Mutating a minibinder against a SprT-like domain-containing protein

The target is a SprT-like domain-containing protein from Pseudomonadota.

Target sequence: MTEILKNIFKSQVDFEGVKNLDQFVQTFSQLYSIDLFKDGLDLILTKLKEKDLRFEVKIIKGWDTNLGCYLTEQNKVFNKIFGNFSTNLKKTIILRQMTCSLMAHEMAHALEFESGINLGEEFRQAIAYDMKGRSPEIITLKAEVQRLMVDALKAYPQHQFLSELFARYFELLSISRNVKSTGDFATSDVMSFFENTTKFISQIFNQQIQRKIDQKIAAHTLEITSQIKLEMPKQKFQERVESVQKKSQGSWSKGIKSNASWQAGWQKSQELEDKK

Starting binder sequence: FLDHDNLLEGEDEFEALVRAVHKRSGDPAERERNLRKNQAFTDRIKAEWAKKGRNVTVHPSFRP

This is the structural model for those sequences.
Amino acid sequence: MTEILKNIFKSQVDFEGVKNLDQFVQTFSQLYSIDLFKDGLDLILTKLKEKDLRFEVKIIKGWDTNLGCYLTEQNKVFNKIFGNFSTNLKKTIILRQMTCSLMAHEMAHALEFESGINLGEEFRQAIAYDMKGRSPEIITLKAEVQRLMVDALKAYPQHQFLSELFARYFELLSISRNVKSTGDFATSDVMSFFENTTKFISQIFNQQIQRKIDQKIAAHTLEITSQIKLEMPKQKFQERVESVQKKSQGSWSKGIKSNASWQAGWQKSQELEDKK
Amino acid sequence: FLDHDNLLEGEDEFEALVRAVHKRSGDPAERERNLRKNQAFTDRIKAEWAKKGRNVTVHPSFRP
Repeated sequence: MTEILKNIFKSQVDFEGVKNLDQFVQTFSQLYSIDLFKDGLDLILTKLKEKDLRFEVKIIKGWDTNLGCYLTEQNKVFNKIFGNFSTNLKKTIILRQMTCSLMAHEMAHALEFESGINLGEEFRQAIAYDMKGRSPEIITLKAEVQRLMVDALKAYPQHQFLSELFARYFELLSISRNVKSTGDFATSDVMSFFENTTKFISQIFNQQIQRKIDQKIAAHTLEITSQIKLEMPKQKFQERVESVQKKSQGSWSKGIKSNASWQAGWQKSQELEDKK
Repeated sequence: FLDHDNLLEGEDEFEALVRAVHKRSGDPAERERNLRKNQAFTDRIKAEWAKKGRNVTVHPSFRP
């Protein structure tokens, strides 16, 4: 929870008013106690490191209804390595509070966007099977499911239902005992009641998040390879390319490439062919 | 939480869940107020960025 996170957030969190980077990092770090959220948080960090995503903490007096939002802006960026223009999509998460619940909620919206997954498929079925005709046995969990999940269906326009339920599922996890020491139910109690939703997150959504992380590593490797081509003698470049191609064609590497391993730019991409 | 009748023709399980919730406790006026609040917030954010010459898409993110 560390100087590493502080260094990442230092330039990527703007504060309107009093700067409190230590509190922001502490709140963000608490969400790593949610196993289901770890892959999403890693993608958020990857986007922050690459300056594709930023946070704004806004203190807007007199605004008492909306607590945050996620917004995007298109920019054209010249790519010096490929000699062309590309469209870069800048993303901003706006928070009016530095709470685990609001961070979880707004980051879930950002992750839904980044994943490209259509919630109108497996998630729609999963959430319905978990909620239709069912109620948690734990009274405090029942109350929070009513307040967060059922309320979304009562309070929102139909086209927002799935996206809000998705964000509120992570919000519900963020108020569990594993994250909030005074919580009245465990993360496992939420996951057990929402068995099918949990399977969707772990088996489909998080797998797609990992693919997005792997795509970022591969793009960074290609960029470095192109820069080396400009700097290396032609013979050495060909030998390097042949070595990379041989490793890609002939091997599966086990283990998950961490974001740290992408910095080398020469790591094998064992996940190029497999993501279950 | 929620009881519901058998599925109606062409209805899936999620639609049945929504129908059951709205039958019990739906409030169309509350939904309309929330839609208006979300749109007002969206317009205000867009206006702030437009003053800086920037155009943004605000994705729905509303918790009353």

All structures and binding outcomes here are computed predictions, with no measured affinities behind them.

1. F14->M + L17->K in the binder ranks far worse than the starting design, which remains the template (the best design so far, on which each mutant is built). In the binder's first helix, F14 lies against target I127, A128, F161, L162 and L165, and L17 against target M131 and L153. The mutant cannot be placed reliably, so its contacts are unknown. Removing a ring and putting a charge on this greasy surface could each be costly.

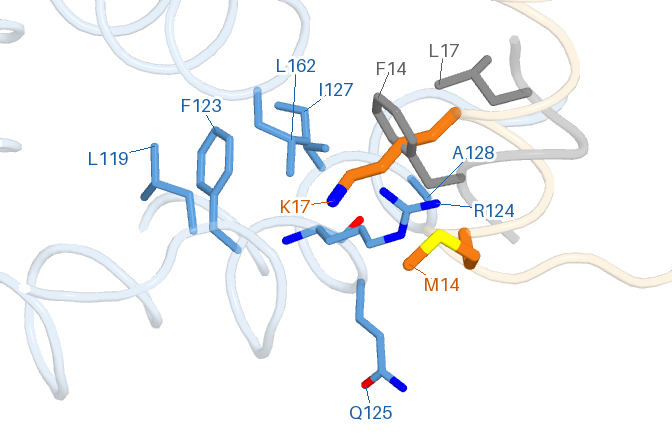
F14->M + L17->K laid onto the earlier design's pose near target R124, I127, A128 and L162, with old side chains gray, new ones orange and target residues blue. Each close-up shows one of several predicted models, with close polar atoms joined by dashes; the text counts only contacts that most of the models share.

2. With V18->F + R44->V, predicted binding is essentially unchanged, and the template stays. The larger F18 keeps target F161 and trades L153 for Q158, while binder L17 and V21 also come away from L153. Packing seems to be redistributed without net gain. In the second helix, valine meets target W63 just as arginine does.

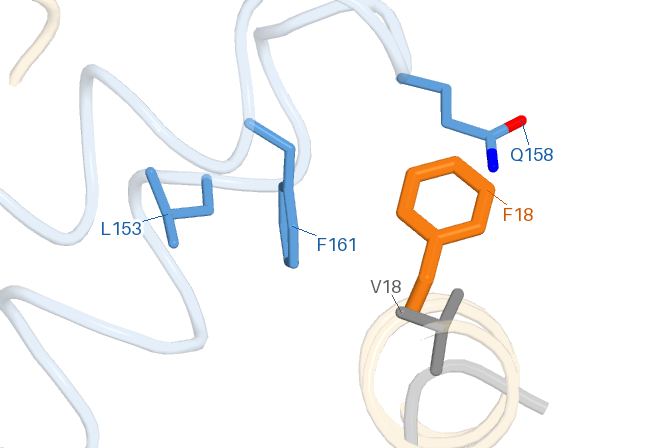
V18->F with target L153, Q158 and F161.

3. N55->H + T57->S ranks about level with the template and is not kept. Loop position 55 only grazes target T72 and E73, and histidine adds just a brush with Q74. Position 57, in the binder's strand, hydrogen bonds to target T72 backbone to backbone, which serine does as well as threonine.

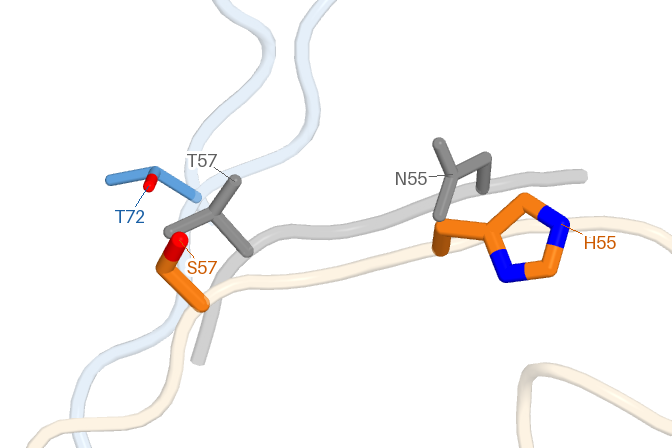
T57->S + N55->H with target T72.

4. L35->F + F41->M makes no real difference to predicted binding, so the template stands. Both sit in the second helix. Position 35 rests on target P157 either way. M41 leaves target N66 and C69 for W63, while binder I45 picks up W63 and binder W49 reaches target I94. These hydrophobic contacts may offset what the ring gives up.

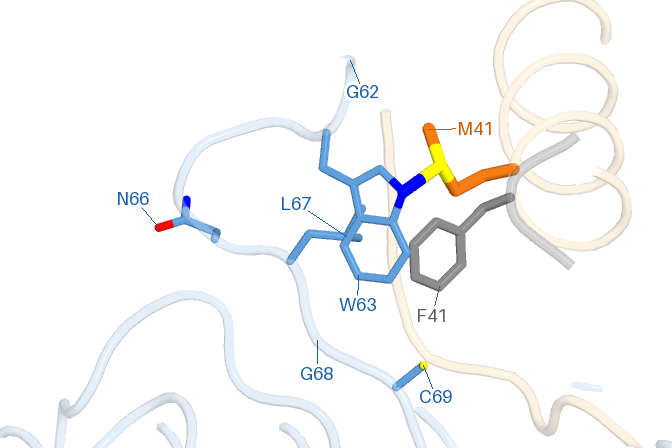
F41->M with target W63, N66 and C69.

5. W49->F + H59->Y is predicted to improve binding and becomes the template. F49, in the second helix, keeps target L71 and adds I94. In the strand, Y59 retains histidine's backbone pairing and packing with target Y70, and extends to target W262 and W266. Broader contact with nonpolar side chains is a plausible reason, though either mutation could be responsible.

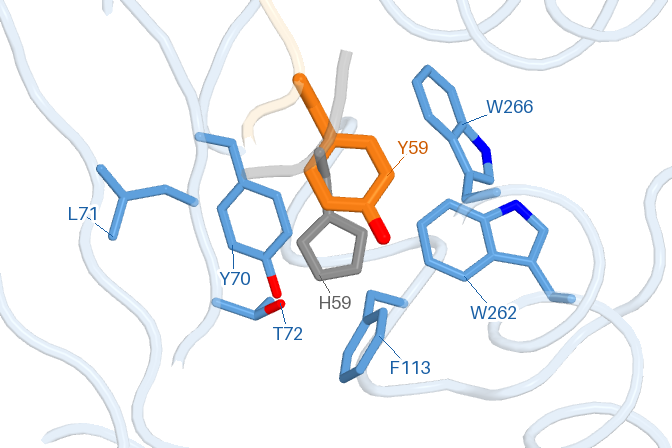
H59->Y with target Y70, W262 and W266.

6. H4->N + R31->E leaves predicted binding about where it is, and neither mutation is carried forward. N4 settles against target K132, which histidine hardly reaches. In the second helix, R31 donates hydrogen bonds to the target backbone at L153 and Y156. Glutamate cannot, but it forms a salt bridge with target K154, apparently a roughly even trade.

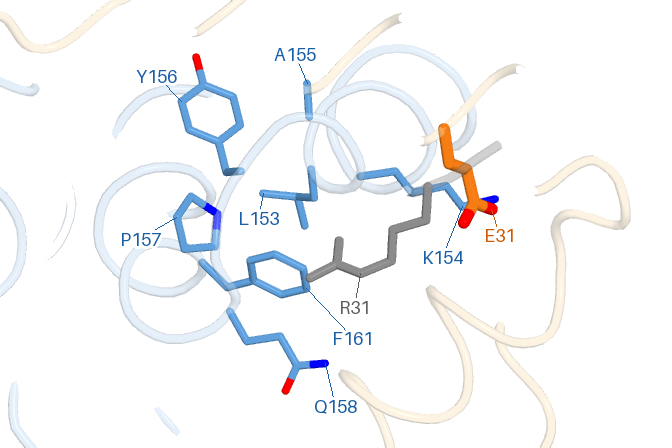
R31->E with target L153, K154 and Y156.

7. Y59->K + S61->D ranks better and is the new template. K59 keeps the pairing with target Y70 and exchanges the tryptophan contacts for packing on target H109 and a hydrogen bond to S163. In the following loop, D61 keeps the backbone bond to target G68 and lies against G68 and H105. However, it loses serine's hydrogen bonds to H105 and E106 and brings negative charge near target E106 and E164. The lysine's reach and positive charge may compensate, but the two effects are not separated.

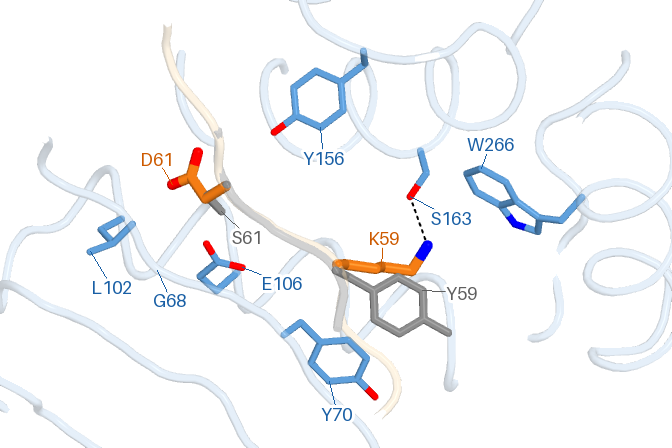
S61->D + Y59->K with target G68, Y70, E106 and S163.

8. With F14->Y + F49->W, predicted binding is improved, and both mutations join the template. Y14 keeps target R124, A128 and L162 but loses I127, F161 and L165, so extra packing at this position is not the explanation. The restored W49 holds target L71 and swaps I94 for E73 and T92. Binder F1 and L2 also gain contact with target K132. The contacts do not single out a cause.

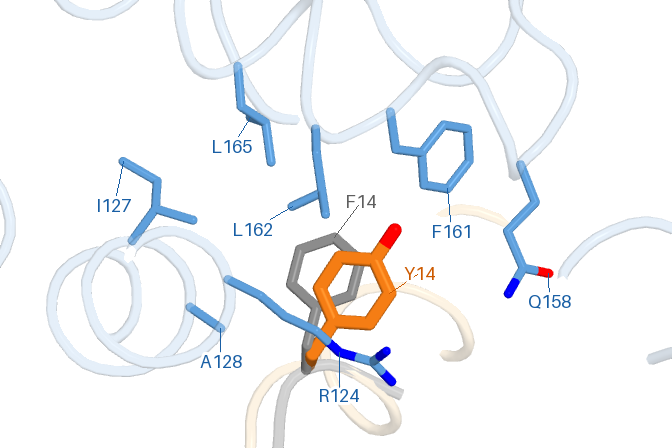
F14->Y with target R124, A128, F161 and L162.

9. E13->L + Y14->N is predicted to impair binding and is dropped. Early in the first helix, E13 forms salt bridges with target K132 and R134, which leucine cannot make. The small, polar N14 leaves the tyrosine's site at target R124, A128 and L162 and touches Q158 instead. Binder L17 also loses target M131. Both charge pairing and hydrophobic cover probably suffer.

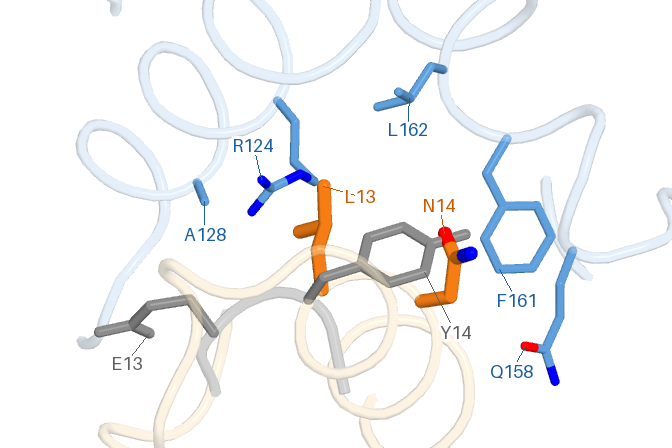
E13->L + Y14->N near target R124, A128, Q158 and L162, with the old binder laid onto the new pose.

10. L2->D + V56->N ranks worse, leaving the template in place. Both replace a hydrophobic loop residue with a polar one. L2 lies on target M131 and K132, whereas D2 offers only a backbone hydrogen bond to K132. V56 sits against target L71 and E73, whereas N56 scarcely meets the target. Lost nonpolar contact at both ends of the binder is the likely cost.

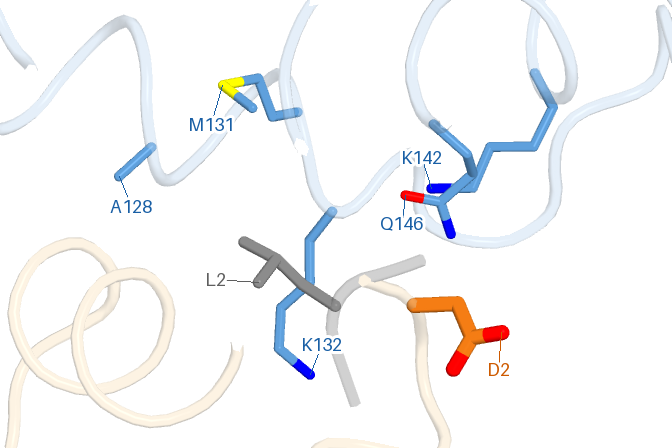
L2->D with target M131 and K132.

11. For A16->T + R63->E, predicted binding is reduced, and the mutant is set aside. T16 gives the first helix a new contact with target K132. In the tail, R63 lies along target T65, N66 and L67 and pairs with E171, despite nearby R168. E63 keeps the backbone bond to T65 and pairs with target R147 instead, but of that packing only L67 remains. The replacement salt bridge seems not to cover the losses, which include binder F1's hold on target M131 and K132.

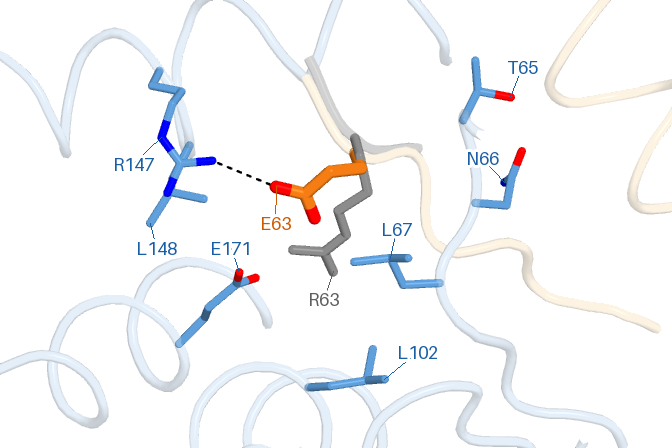
R63->E with target T65, L67, R147 and E171.

12. K59->L + R63->N also ranks worse and is discarded. L59 preserves the strand pairing and packing with target Y70, but loses H109 and cannot hydrogen bond to S163. The short, neutral N63 has no lasting contact with the target, giving up both the T65 to L67 stretch and the E171 salt bridge. This suggests that length and polar reach matter at one or both positions.

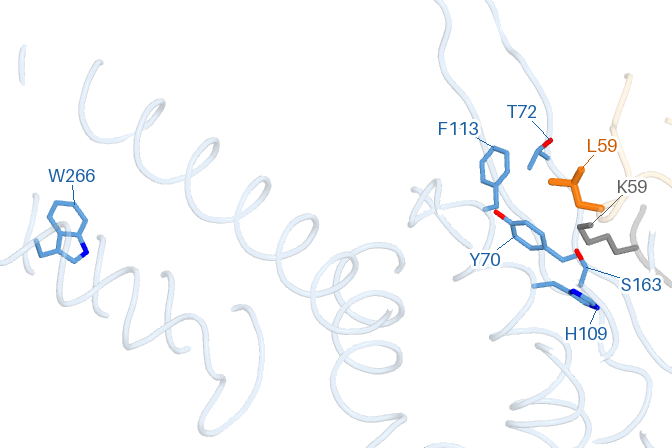
K59->L with target Y70, H109 and S163.

13. Y14->F + R24->A is predicted to impair binding, so the template keeps Y14 and R24. Phenylalanine regains target I127 and F161. Further along the first helix, alanine gives up arginine's packing on target Q146 and its salt bridge with D151. That loss is an obvious suspect, but mutant 8 also favors the design carrying tyrosine, so the missing hydroxyl may contribute.

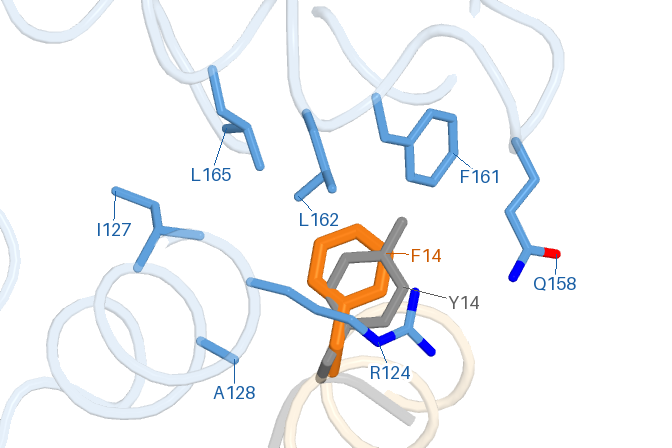
Y14->F with target R124, I127, A128, F161 and L162.

14. Predicted binding is reduced by E13->L + R44->F, and the template is unchanged. L13 still packs against target A128 and Y129 and touches K132, but the salt bridges with K132 and R134 are gone. F44 keeps target W63 and adds I60. Since Y14 is intact here, this strengthens the hint from mutant 9 that position 13 benefits from a negative charge, although F44 is not tested alone.

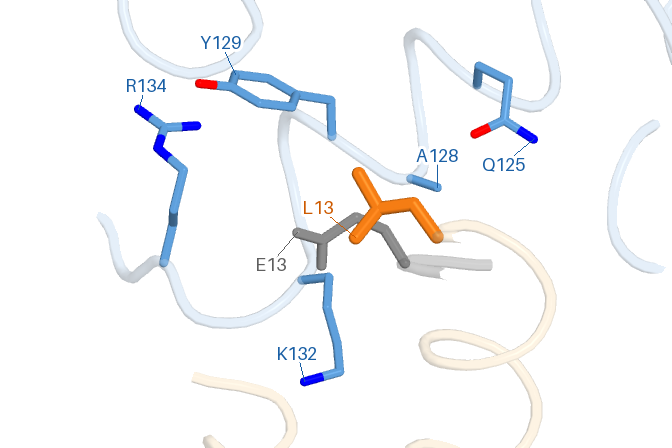
E13->L with target A128, Y129, K132 and R134.

15. D12->P + N38->P ranks far worse and is rejected. Loop position 12 makes only glancing contact before and after. N38, in the middle of the second helix, hydrogen bonds to target N66 and the A155 backbone and touches Y156, linking two target segments. Proline keeps only packing on A155 and, lacking a backbone NH, probably disturbs the helix. The first helix also suffers, with binder E13, L17 and R24 losing target R134, M131 and Q146, respectively.

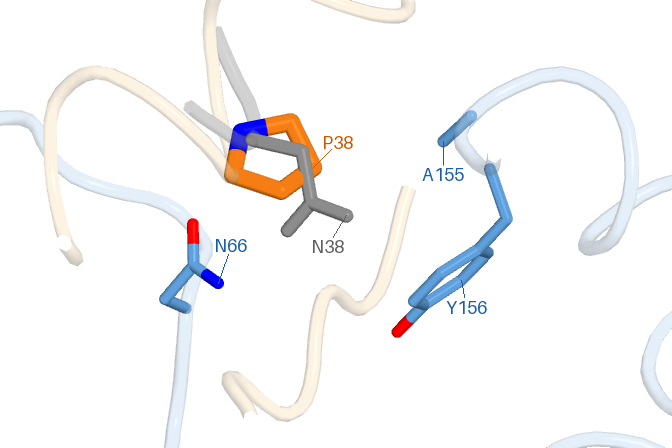
N38->P with target N66, A155 and Y156.

16. E13->D + Y14->A is predicted to impair binding and goes no further. The shorter D13 still pairs with target K132 but no longer reaches R134 or Y129. A14 touches only target R124, losing A128 and L162. Together with mutants 1 and 9, this points to a preference for an aromatic ring at 14, though each has a second mutation.

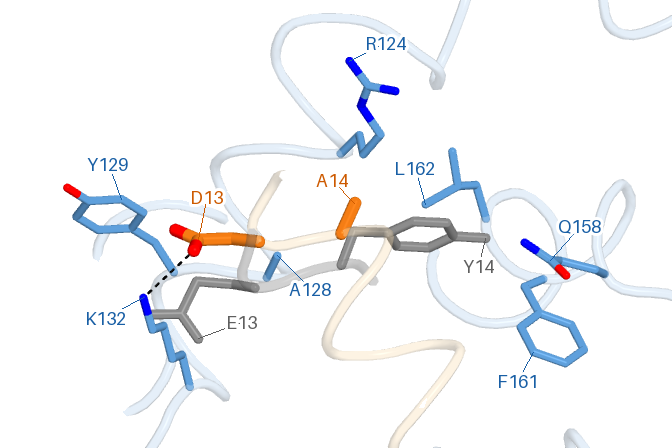
E13->D + Y14->A with target R124, A128, K132 and L162.

17. D61->Y + F62->Y ranks about the same, so the template is retained. Y61 keeps the backbone pairing with target G68, removes the like charge near E106, reaches L102 and hydrogen bonds to R168 and E171. Y62 repeats phenylalanine's contacts with target T65, A155, Y156 and R168. The tail evidently has room for another ring, but why the added contacts bring no gain is unclear. Binder F1 does lose target M131 and K132.

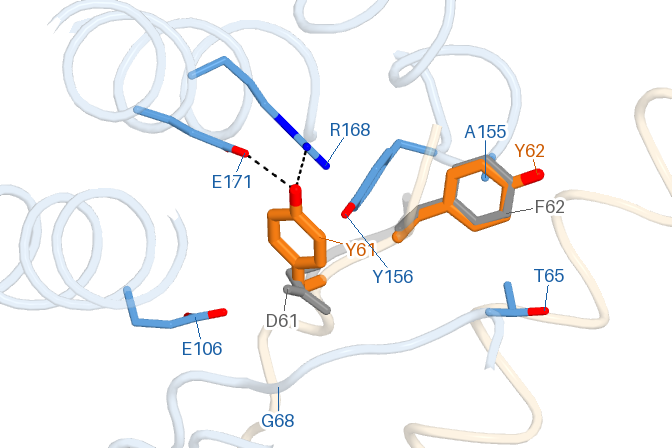
D61->Y + F62->Y with target G68, Y156, R168 and E171.

18. R31->F + F41->L ranks worse and is not adopted. F31 trades hydrogen bonds to the target backbone at K154 and Y156 for packing on K154 and F161. In this template F41 spans target I60, W63, N66, G68 and C69, and leucine keeps only N66. Earlier templates tolerate E31 and M41, so neither original residue looks indispensable. The cost may come from losing polar bonding at 31 and reach at 41 together.

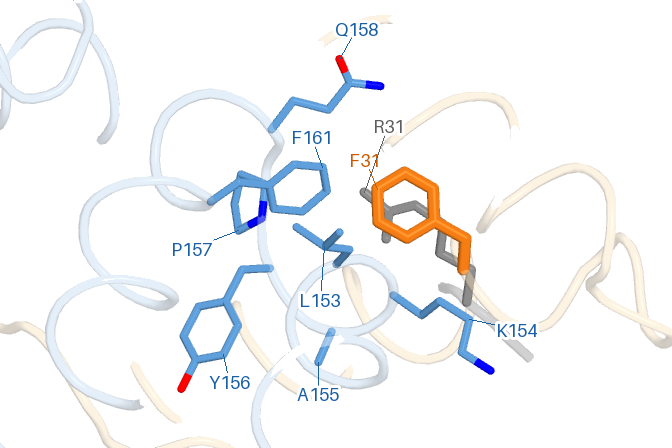
R31->F with target K154, Y156 and F161.

The best design overall is mutant 8, which ranks far better than the start and has a confidently predicted interface. It carries F14->Y + H59->K + S61->D, with position 49 back to tryptophan.

Final binder sequence: FLDHDNLLEGEDEYEALVRAVHKRSGDPAERERNLRKNQAFTDRIKAEWAKKGRNVTVKPDFRP

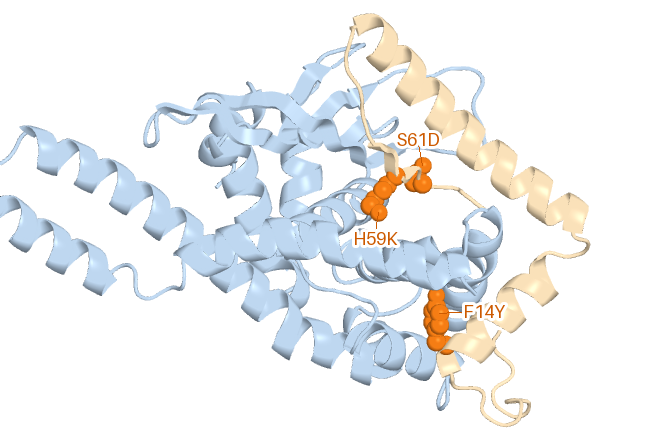
The whole final complex, with the target pale blue, the binder pale orange and side chains that differ from the start as orange spheres.

Because the mutations come in pairs, preferences at single positions are inferences. In the binder's first helix, the predictions favor an aromatic at 14 against target R124, A128 and L162, with hydrophobic residues at 17, 18 and 21 covering target M131, L153 and F161. Around these they favor a hydrophobe at 2, glutamate at 13 for target K132 and R134, and arginine at 24 for target D151.

In the second helix, they favor a hydrogen-bonding or salt-bridging residue at 31, asparagine at 38, and large hydrophobes at 41 and 49 facing target W63 and L71. The strand should keep its backbone pairing with target Y70 and T72, with a nonpolar residue at 56 and lysine at 59 reaching target S163. Position 61 accepts aspartate or tyrosine, and arginine at 63 suits target E171.

The predictions disfavor proline within the second helix, charged or small polar residues in place of the contacting hydrophobes, and shortening or neutralizing the side chains that make the salt bridges.